# Side-chain recognition between a minibinder and a Macrococcus DUF1722 protein

The target was a DUF1722 domain-containing protein from Macrococcus, and the sequence used may represent a single domain of it. The binding site lay toward its C-terminal end, on a mostly helical surface where acidic, polar and aliphatic side chains ran alongside a short tail.

Target sequence: MDNSKEQKKAVEKRWREEKYKVMYYSQQHYNSIRQLMKNQLADIDRLNREIAEAYSIEPTHGSMVNTFQHIWGYFKKKATEEEKKHILNLIDALPSSNDALITELSQLAIQYEIQYLKDSSLLKAPLH

The starting design, a minibinder of 94 residues: MSKKEKEKKVLKSSMKFLAKEIKELKKKGIKTEEEAYKEMLEIVKKSKKNQKLAKEYFENVKNYYKNSKLLNTPEGLWVIMGRLLRRAKRLAKR

Co-folded model of the target and the binder:
């Protein structure tokens, strides 16, 4: 890698985009990659390998719930009570609600203009 | 509870959440996501920002509808179109 500053920017961008999808699949990998980021990771190939490993893990019901509850936290001050009730019902119905929940959160991110969530890979496409 | 039963519960909950919008769409004879999008644009026609947001909602919805086993169903289509109508009405209030 020829430019560690350029590599570090690419790593930070990639992590920002993928971290919620990594959390969805593997809390362990999420925590491990967070530690790498604290240590100023500047190797995009290393990051992409860690992300790919996370995506090979079978998500648990707990990892799914934790991830969507975390994402829901962005909306607590903005969402209506009707929206809150609906999202919480969808979280309670995981994994069957996975596509509906991703769709709803993606549209809320657009409506409330939350750029971090609009850029998140988890919210851009159905997972299966 | 079986996977199919859980999926039915999700669609039932979503249709209940959007019942008013779905009834309104049926009264207007709206039957496709493109027709629902046209209705969104009519509702938000006074604001170019809201028209841009309506387009983003529509493109997002098309992606999930066509790629989701749950949502790519007749019931899922009603949920998707009801969602579009509700978002348009909420945008128009801003």
């Amino acid at each position: 890698m020829d430019n560690s500053k350029e590599q570090k920017k690419a790593v930070e961008k990639r992590w920002r985009e993928e971290k919620y999808k990594v959390m969805y699949y593997s809390q362990q990998h999420y925590n491990s990659i967070r530690q790498l980021m604290k240590n100023q990771l500047a190797d995009i190939d290393r990051l992409n390998r860690e992300i790919a490993e996370a995506y090979s893990i079978e998500p648990t019901h707990g990892s799914m719930v934790n991830t969507f509850q975390h994402i829901w936290g962005y909306f607590k001050k903005k969402a209506t009570e009707e929206e809150k009730k609906h999202i919480l019902n969808l979280i309670d119905a995981l994994p069957s609600s996975n596509d509906a929940l991703i769709t709803e959160l993606s549209q809320l991110a657009i409506q409330y203009e939350i750029q971090y969530l609009k850029d998140s890979s988890l919210l851009k496409a159905p997972l299966h | 509870m079986s996977k199919k039963e859980k999926e039915k519960k999700v669609l039932k909950s979503s249709m209940k959440f959007l019942a008013k919008e779905i009834k309104e769409l049926k009264k207007k004879g709206i039957k496709t996501e493109e027709e629902a999008y046209k209705e969104m644009l009519e509702i938000v026609k006074k604001s170019k920002k809201n028209q841009k947001l309506a387009k983003e909602y529509f493109e997002n919805v098309k992606n999930y509808y066509k790629n989701s086993k749950l949502l790519n169903t007749p019931e899922g289509l009603w949920v998707i179109m009801g969602r579009l109508l509700r978002r348009a009405k909420r945008l128009a209030k801003r």

All structures and outcomes here were computed, with each verdict resting on a predicted interface and none on an experiment.

The binder's first helix lay against target Glu82, His86, Ser96 and Ser97. Its third helix followed the target from Ile102 to the tail, and its fourth presented arginines to several target glutamates. Each design carried one edit to the template, meaning the best design up to that point, and was compared with it.

## The flanks of the site

The first design changed binder glutamate 56 to tyrosine, and predicted binding moved sharply downward. In the template, Glu56 of the third helix had rested against target Ile110 and formed a salt bridge with target Lys118. The variant could not be placed reliably on the target, so its contacts were unknown. A neutral aromatic ring cannot supply an ion pair, which may have been part of the cost.

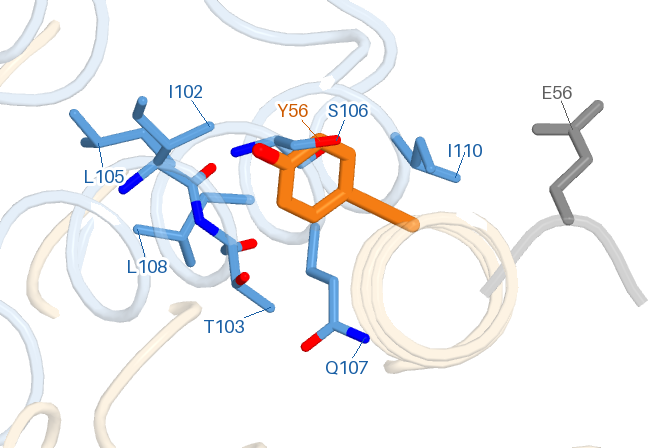
Glutamate 56 to tyrosine, overlaid on the template's pose near target Ser106, Gln107 and Ile110, with the old side chain gray, the new one orange and target residues blue. Dashes in these pictures mark polar contacts in a single prediction; the text counts only contacts that most of the models share.

With phenylalanine 17 changed to leucine, the design was predicted to be a weaker binder than the template. Binder Phe17, on the first helix, had lain against target Glu82 and His86. No dependable arrangement emerged for the variant, but a broad, flat ring plausibly covered the histidine better than a smaller, branched side chain could.

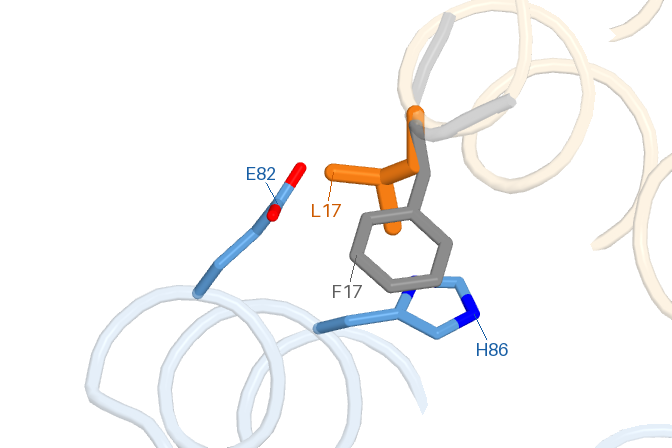
Phenylalanine 17 to leucine, overlaid on the template's pose beside target Glu82 and His86.

## The third helix and the target's tail

The tyrosine 64 to methionine design bound far better in the model and became the template. Binder Tyr64 had contacted target Ile102, Thr103, Lys124, Ala125 and Pro126, with hydrogen bonds to the backbone of target Leu123 and Ala125. Met64 gave up those bonds and the Lys124 contact but kept the remaining packing.

Nearby, binder Val61 and the backbone of Tyr57 engaged target Gln107, and binder Lys69 made a main-chain hydrogen bond with target His128, although binder Arg94 lost its salt bridge to target Glu113. A flexible, nonpolar side chain apparently suited this largely hydrophobic recess and let its neighbours settle.

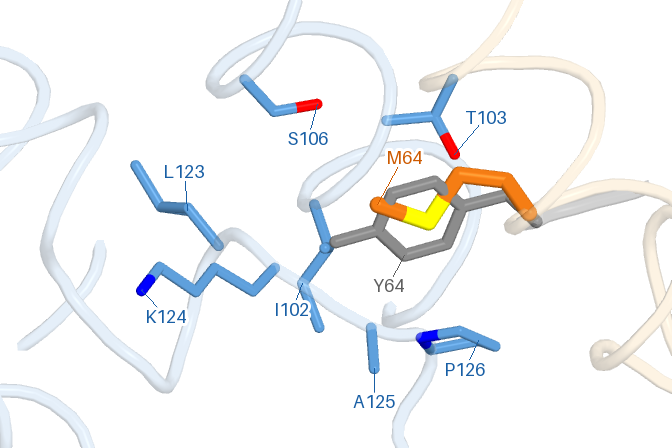
Tyrosine 64 to methionine among target Ile102, Thr103 and Leu123 through Pro126.

Changing glutamate 56 to alanine was a predicted setback. Binder Ala56 only grazed target Ile110 and could not pair with target Lys118. Since charge and reach were removed together, either loss could have been responsible.

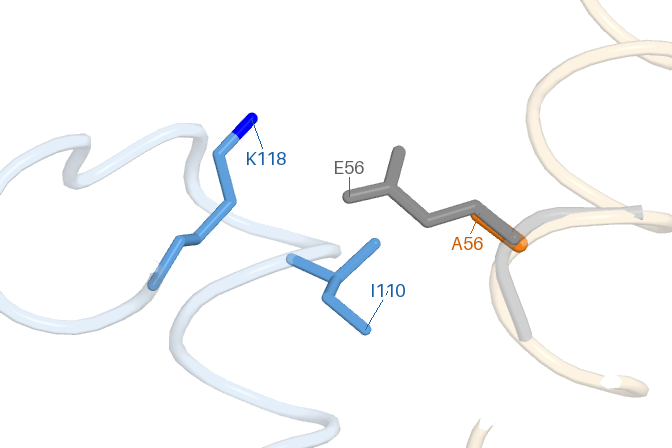
Glutamate 56 to alanine, with target Ile110 and Lys118.

With tyrosine 57 changed to leucine, modelled binding worsened greatly. Binder Tyr57 had spread across target Gln107, Ile110 and Gln111, hydrogen bonding to the backbone of Gln111 and, through its own backbone, to Gln107. The variant gave no trustworthy pose, leaving it unclear why leucine fared so badly in this template.

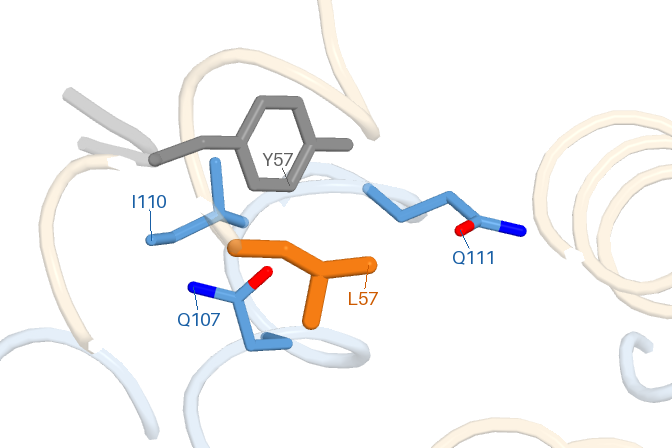
Tyrosine 57 to leucine, overlaid on the template's pose against target Gln107, Ile110 and Gln111.

## The serine patch and the neighbouring target helix

Editing valine 10 to methionine sent computed binding steeply downward. Like the valine before it, binder Met10 sat against target Ser96 and Ser97. Farther off, binder Arg94 regained its salt bridge, but binder Val61 and the Tyr57 backbone let go of target Gln107, and binder Ser68 lost its hydrogen bond to target Asp99. The longer side chain may have pushed the binder out of its seat.

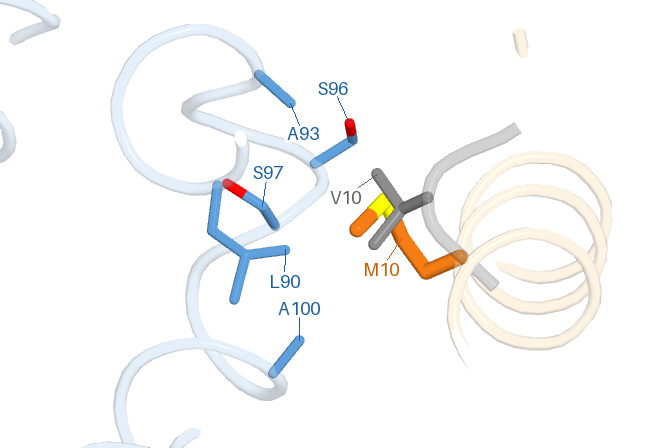
Valine 10 to methionine near target Ala93, Ser96, Ser97 and Ala100.

The tyrosine 57 to threonine design was expected to be much weaker than the template. Binder Thr57 scarcely reached target Gln107 and Ile110 and no longer met Gln111. The hold on the tail also loosened, as binder Met64 left target Ala125 and binder Lys69 lost its bond to target His128. Threonine was probably too short for this surface, and its branching close to the backbone is also unfavorable in helices.

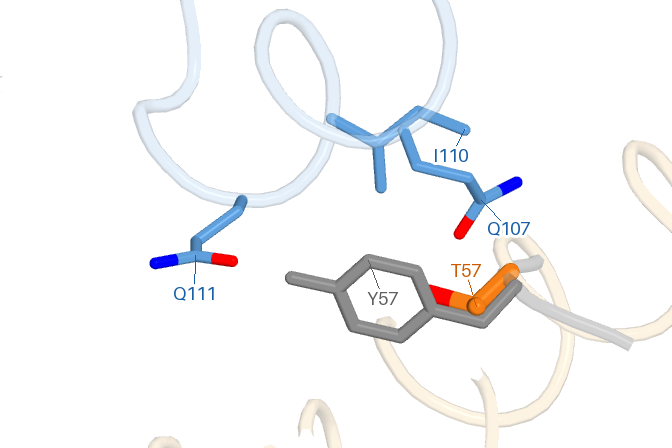
Tyrosine 57 to threonine, facing target Gln107, Ile110 and Gln111.

The leucine 70 to valine design bound about equally well in the model, and the template was kept. Binder Leu70, in the loop after the third helix, had leaned on target Ala100, whereas Val70 only brushed target Asp99 and His128. The Ala100 contact seemed dispensable, or was offset by small gains elsewhere, such as binder Met64 reaching target Lys124.

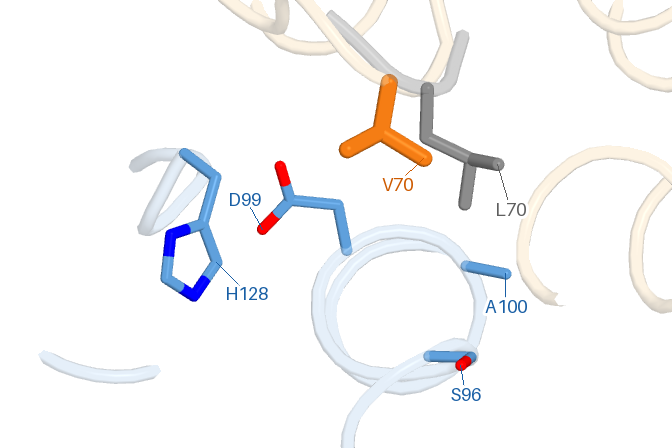
Leucine 70 to valine, with target Asp99, Ala100 and His128.

Glutamate 7 to alanine was computed to be a step backward. Both side chains made only glancing contact with target Ser96, and nothing was lost elsewhere, so the contacts did not explain the result.

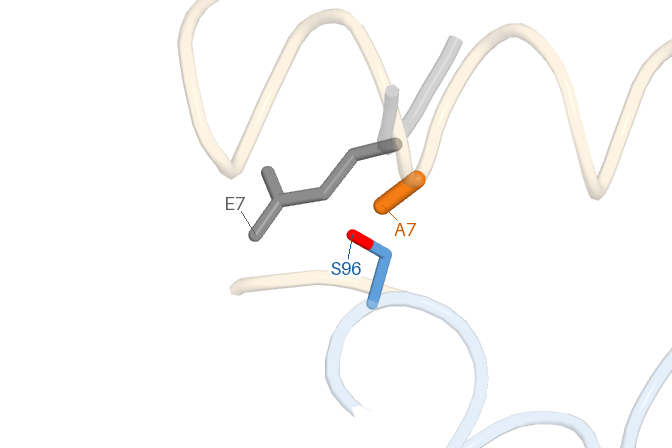
Glutamate 7 to alanine beside target Ser96.

When methionine 64 was changed to glutamine, predicted binding deteriorated severely. Binder Met64 had nestled among target Ile102, Thr103, Ala125 and Pro126, while the variant's placement was too uncertain to read. Glutamine is close to methionine in length and flexibility, which suggested that the difficulty lay in burying a polar amide among mostly nonpolar groups.

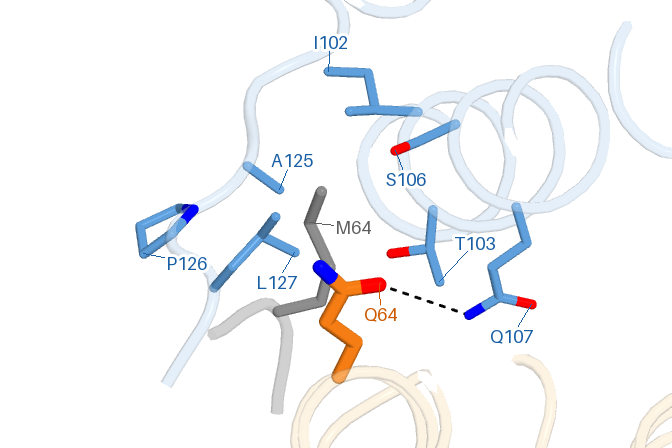
Methionine 64 to glutamine among target Ile102, Thr103, Ala125 and Pro126.

Arginine 83 to isoleucine moved modelled binding upward, and this design became the template, with Met64 retained. Binder Arg83, on the fourth helix, had formed a salt bridge with target Glu104 and touched target Gln107. Ile83 packed against both, with no changes elsewhere. A salt bridge must repay the cost of stripping water from its charges and ordering a long side chain, and this one may not have done so.

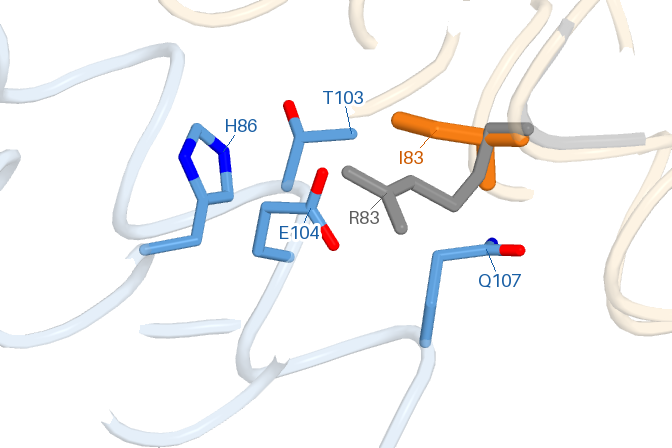
Arginine 83 to isoleucine, with target His86, Thr103, Glu104 and Gln107.

Against the new template, the valine 10 to glutamine design was predicted to be a far weaker binder. Binder Gln10 kept contact with target Ser97 but not Ser96, which binder Glu7 now met instead. Along the same helix, binder Phe17 parted from target Glu83. As with methionine, a longer side chain seemed to fit poorly where compact valine had sat.

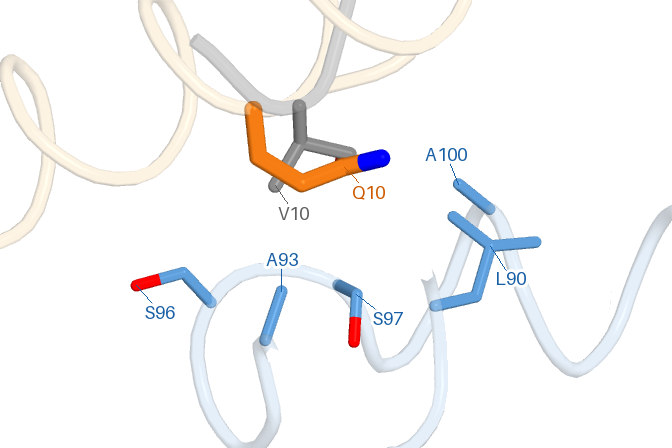
Valine 10 to glutamine near target Ala93, Ser96 and Ser97.

## Polar contacts along the third and first helices

The asparagine 60 to tyrosine design was expected to bind about as well as the template and was not carried forward. Binder Asn60 had hydrogen bonded to target Ser106 and Gln107 and touched Ile110. Tyr60 instead lay against target Ser106 and Lys124 and bonded to the backbone of Leu123. Binder Ser14 gained a hydrogen bond to target Glu104, while the salt bridges of binder Lys49 and Glu56 disappeared. Gains and losses apparently cancelled.

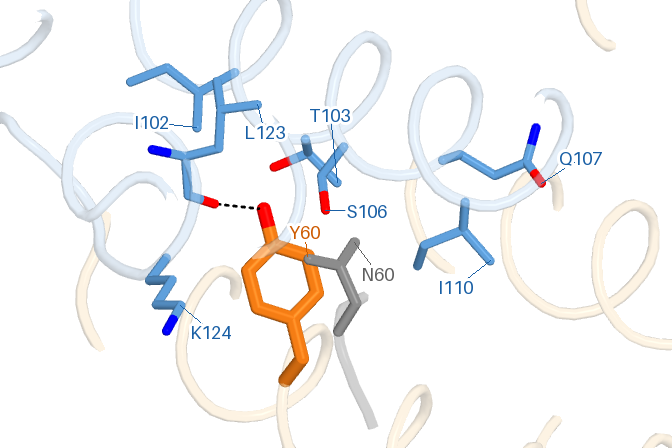
Asparagine 60 to tyrosine, with target Ser106, Gln107, Ile110, Leu123 and Lys124.

Glutamate 56 to serine was a setback in the model. Binder Ser56 lost the ion pair with target Lys118 and hardly met Ile110, and binder Met64 slipped off target Thr103. Taken with the alanine and tyrosine designs, this suggested that the position needed glutamate's combination of reach and negative charge, for which a hydroxyl was no substitute.

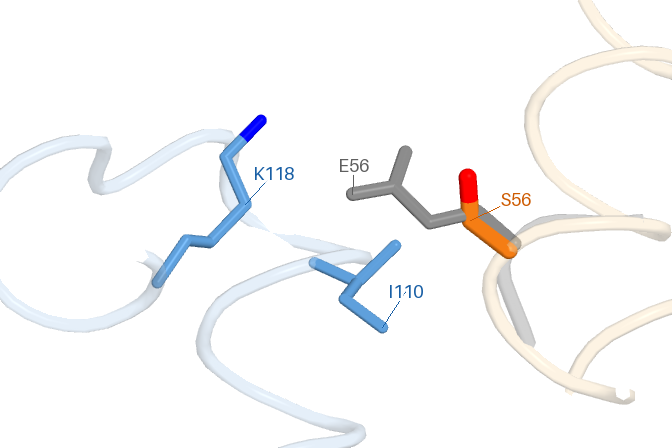
Glutamate 56 to serine, facing target Ile110 and Lys118.

With glutamate 7 changed to glutamine, predicted binding held, and the template stayed as it was. Binder Gln7 skimmed target Ser96 just as glutamate had. The charge therefore seemed unnecessary. The earlier loss with alanine might have reflected length or polarity, though the contacts offered no evidence for either.

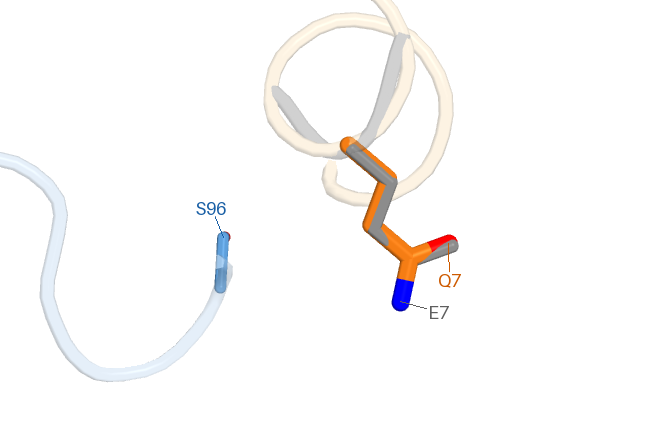
Glutamate 7 to glutamine beside target Ser96.

Changing valine 10 to serine lowered computed binding. Binder Ser10 touched target Ser97 but no longer Ser96, and binder Lys49 lost its salt bridge to target Glu113. The penalty was milder than with methionine or glutamine. The position appeared to favor a small nonpolar group and to tolerate too little bulk better than too much.

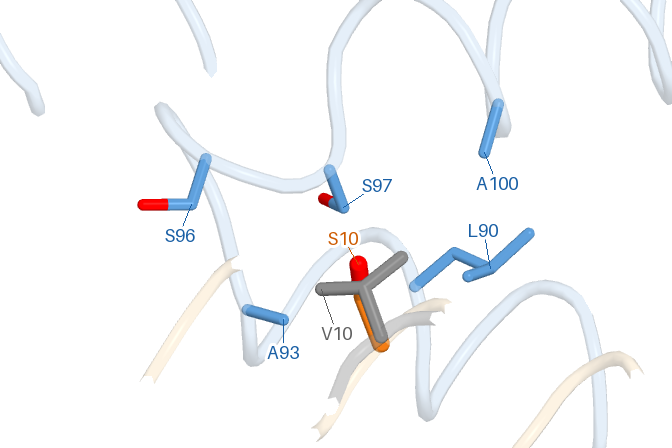
Valine 10 to serine near target Ser96, Ser97 and Ala100.

## The surface around target Gln107

The tyrosine 57 to lysine design was modelled as much weaker than the template. Binder Lys57 still lay along target Gln107, Ile110 and Gln111 and hydrogen bonded to both glutamines. However, binder Asn60 lost its bond to target Ser106, and binder Arg87 its bond to target Gln111. A partly buried positive charge may have cost more than its contacts returned, while competing with Arg87 for the same partner.

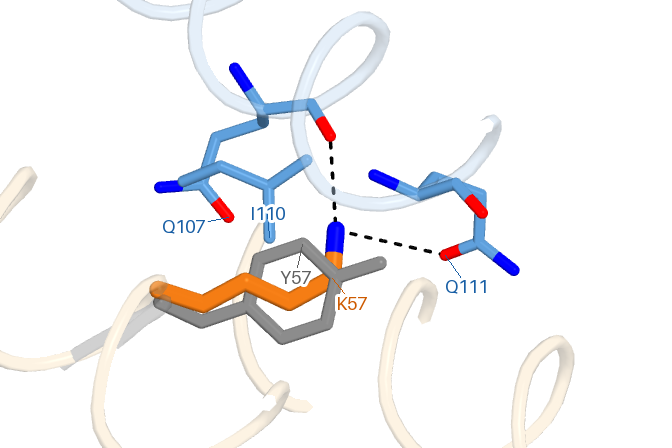
Tyrosine 57 to lysine against target Gln107, Ile110 and Gln111.

Tyrosine 57 to leucine, now made in the template carrying Ile83, gave better predicted binding, and the design became the template. Binder Leu57 kept the backbone hydrogen bond to target Gln107 and the packing against Gln107 and Ile110, but released Gln111. Binder Arg87 now lay against both glutamines, and binder Leu53 reached target Glu113.

The same edit had been strongly unfavorable in a template that differed only in having Arg83, so its effect depended on position 83. Both binder positions touched target Gln107, and replacing the arginine may have allowed the third and fourth helices to close around it once the tyrosine ring was gone.

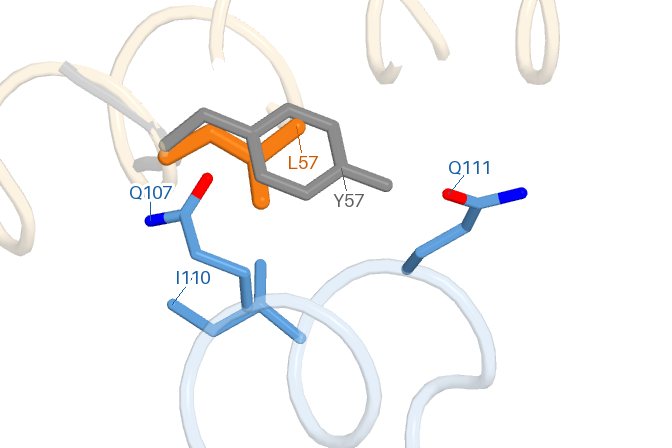
Tyrosine 57 to leucine, with target Gln107, Ile110 and Gln111.

Isoleucine 83 to threonine was predicted to be a wash, and the template kept isoleucine. Binder Thr83 stayed against target Gln107 but left Glu104, while binder Arg86 gained a salt bridge to target Glu83. Because a small polar residue served about as well, the earlier gain at this position may have owed more to removing arginine than to adding hydrophobic surface.

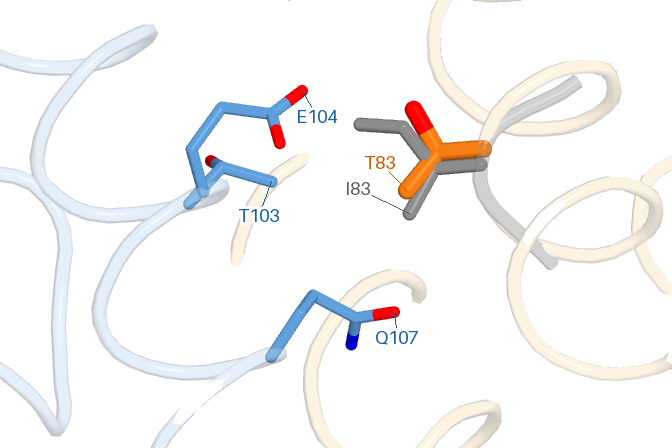
Isoleucine 83 to threonine near target Thr103, Glu104 and Gln107.

## The interface as a whole

The best design combined tyrosine 64 to methionine, arginine 83 to isoleucine and tyrosine 57 to leucine. It was predicted to bind far better than the starting design, and its interface was modelled with confidence.

Its sequence: MSKKEKEKKVLKSSMKFLAKEIKELKKKGIKTEEEAYKEMLEIVKKSKKNQKLAKELFENVKNMYKNSKLLNTPEGLWVIMGILLRRAKRLAKR

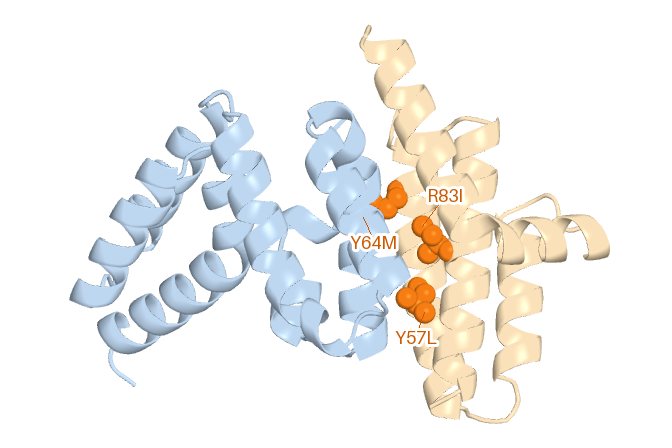
The whole final complex, with the target pale blue, the binder pale orange and the side chains that differ from the start as orange spheres.

The predictions favored a binder whose third helix carried nonpolar side chains at the center of the site: flexible Met64 between target Ile102 and the tail, and Leu57 against target Gln107 and Ile110. Leucine was preferred to tyrosine only after Arg83 had been replaced, and binder position 83 did best with a compact, uncharged residue, either isoleucine or threonine. Around this center, the predictions favored small, nonpolar Val10 at the target's serine pair, aromatic Phe17 beside target His86, and acidic Glu56 within reach of target Lys118. The binder tolerated glutamine at 7, tyrosine at 60 and valine at 70 without clear gain.

In the binder, the predictions argued against long side chains or serine at 10, leucine at 17, alanine at 7, loss of the glutamate at 56, a short polar or positively charged residue at 57, and an amide or tyrosine's bulky ring at 64. They also favored judging positions 57 and 83 together, since the better choice at 57 depended on the residue at 83.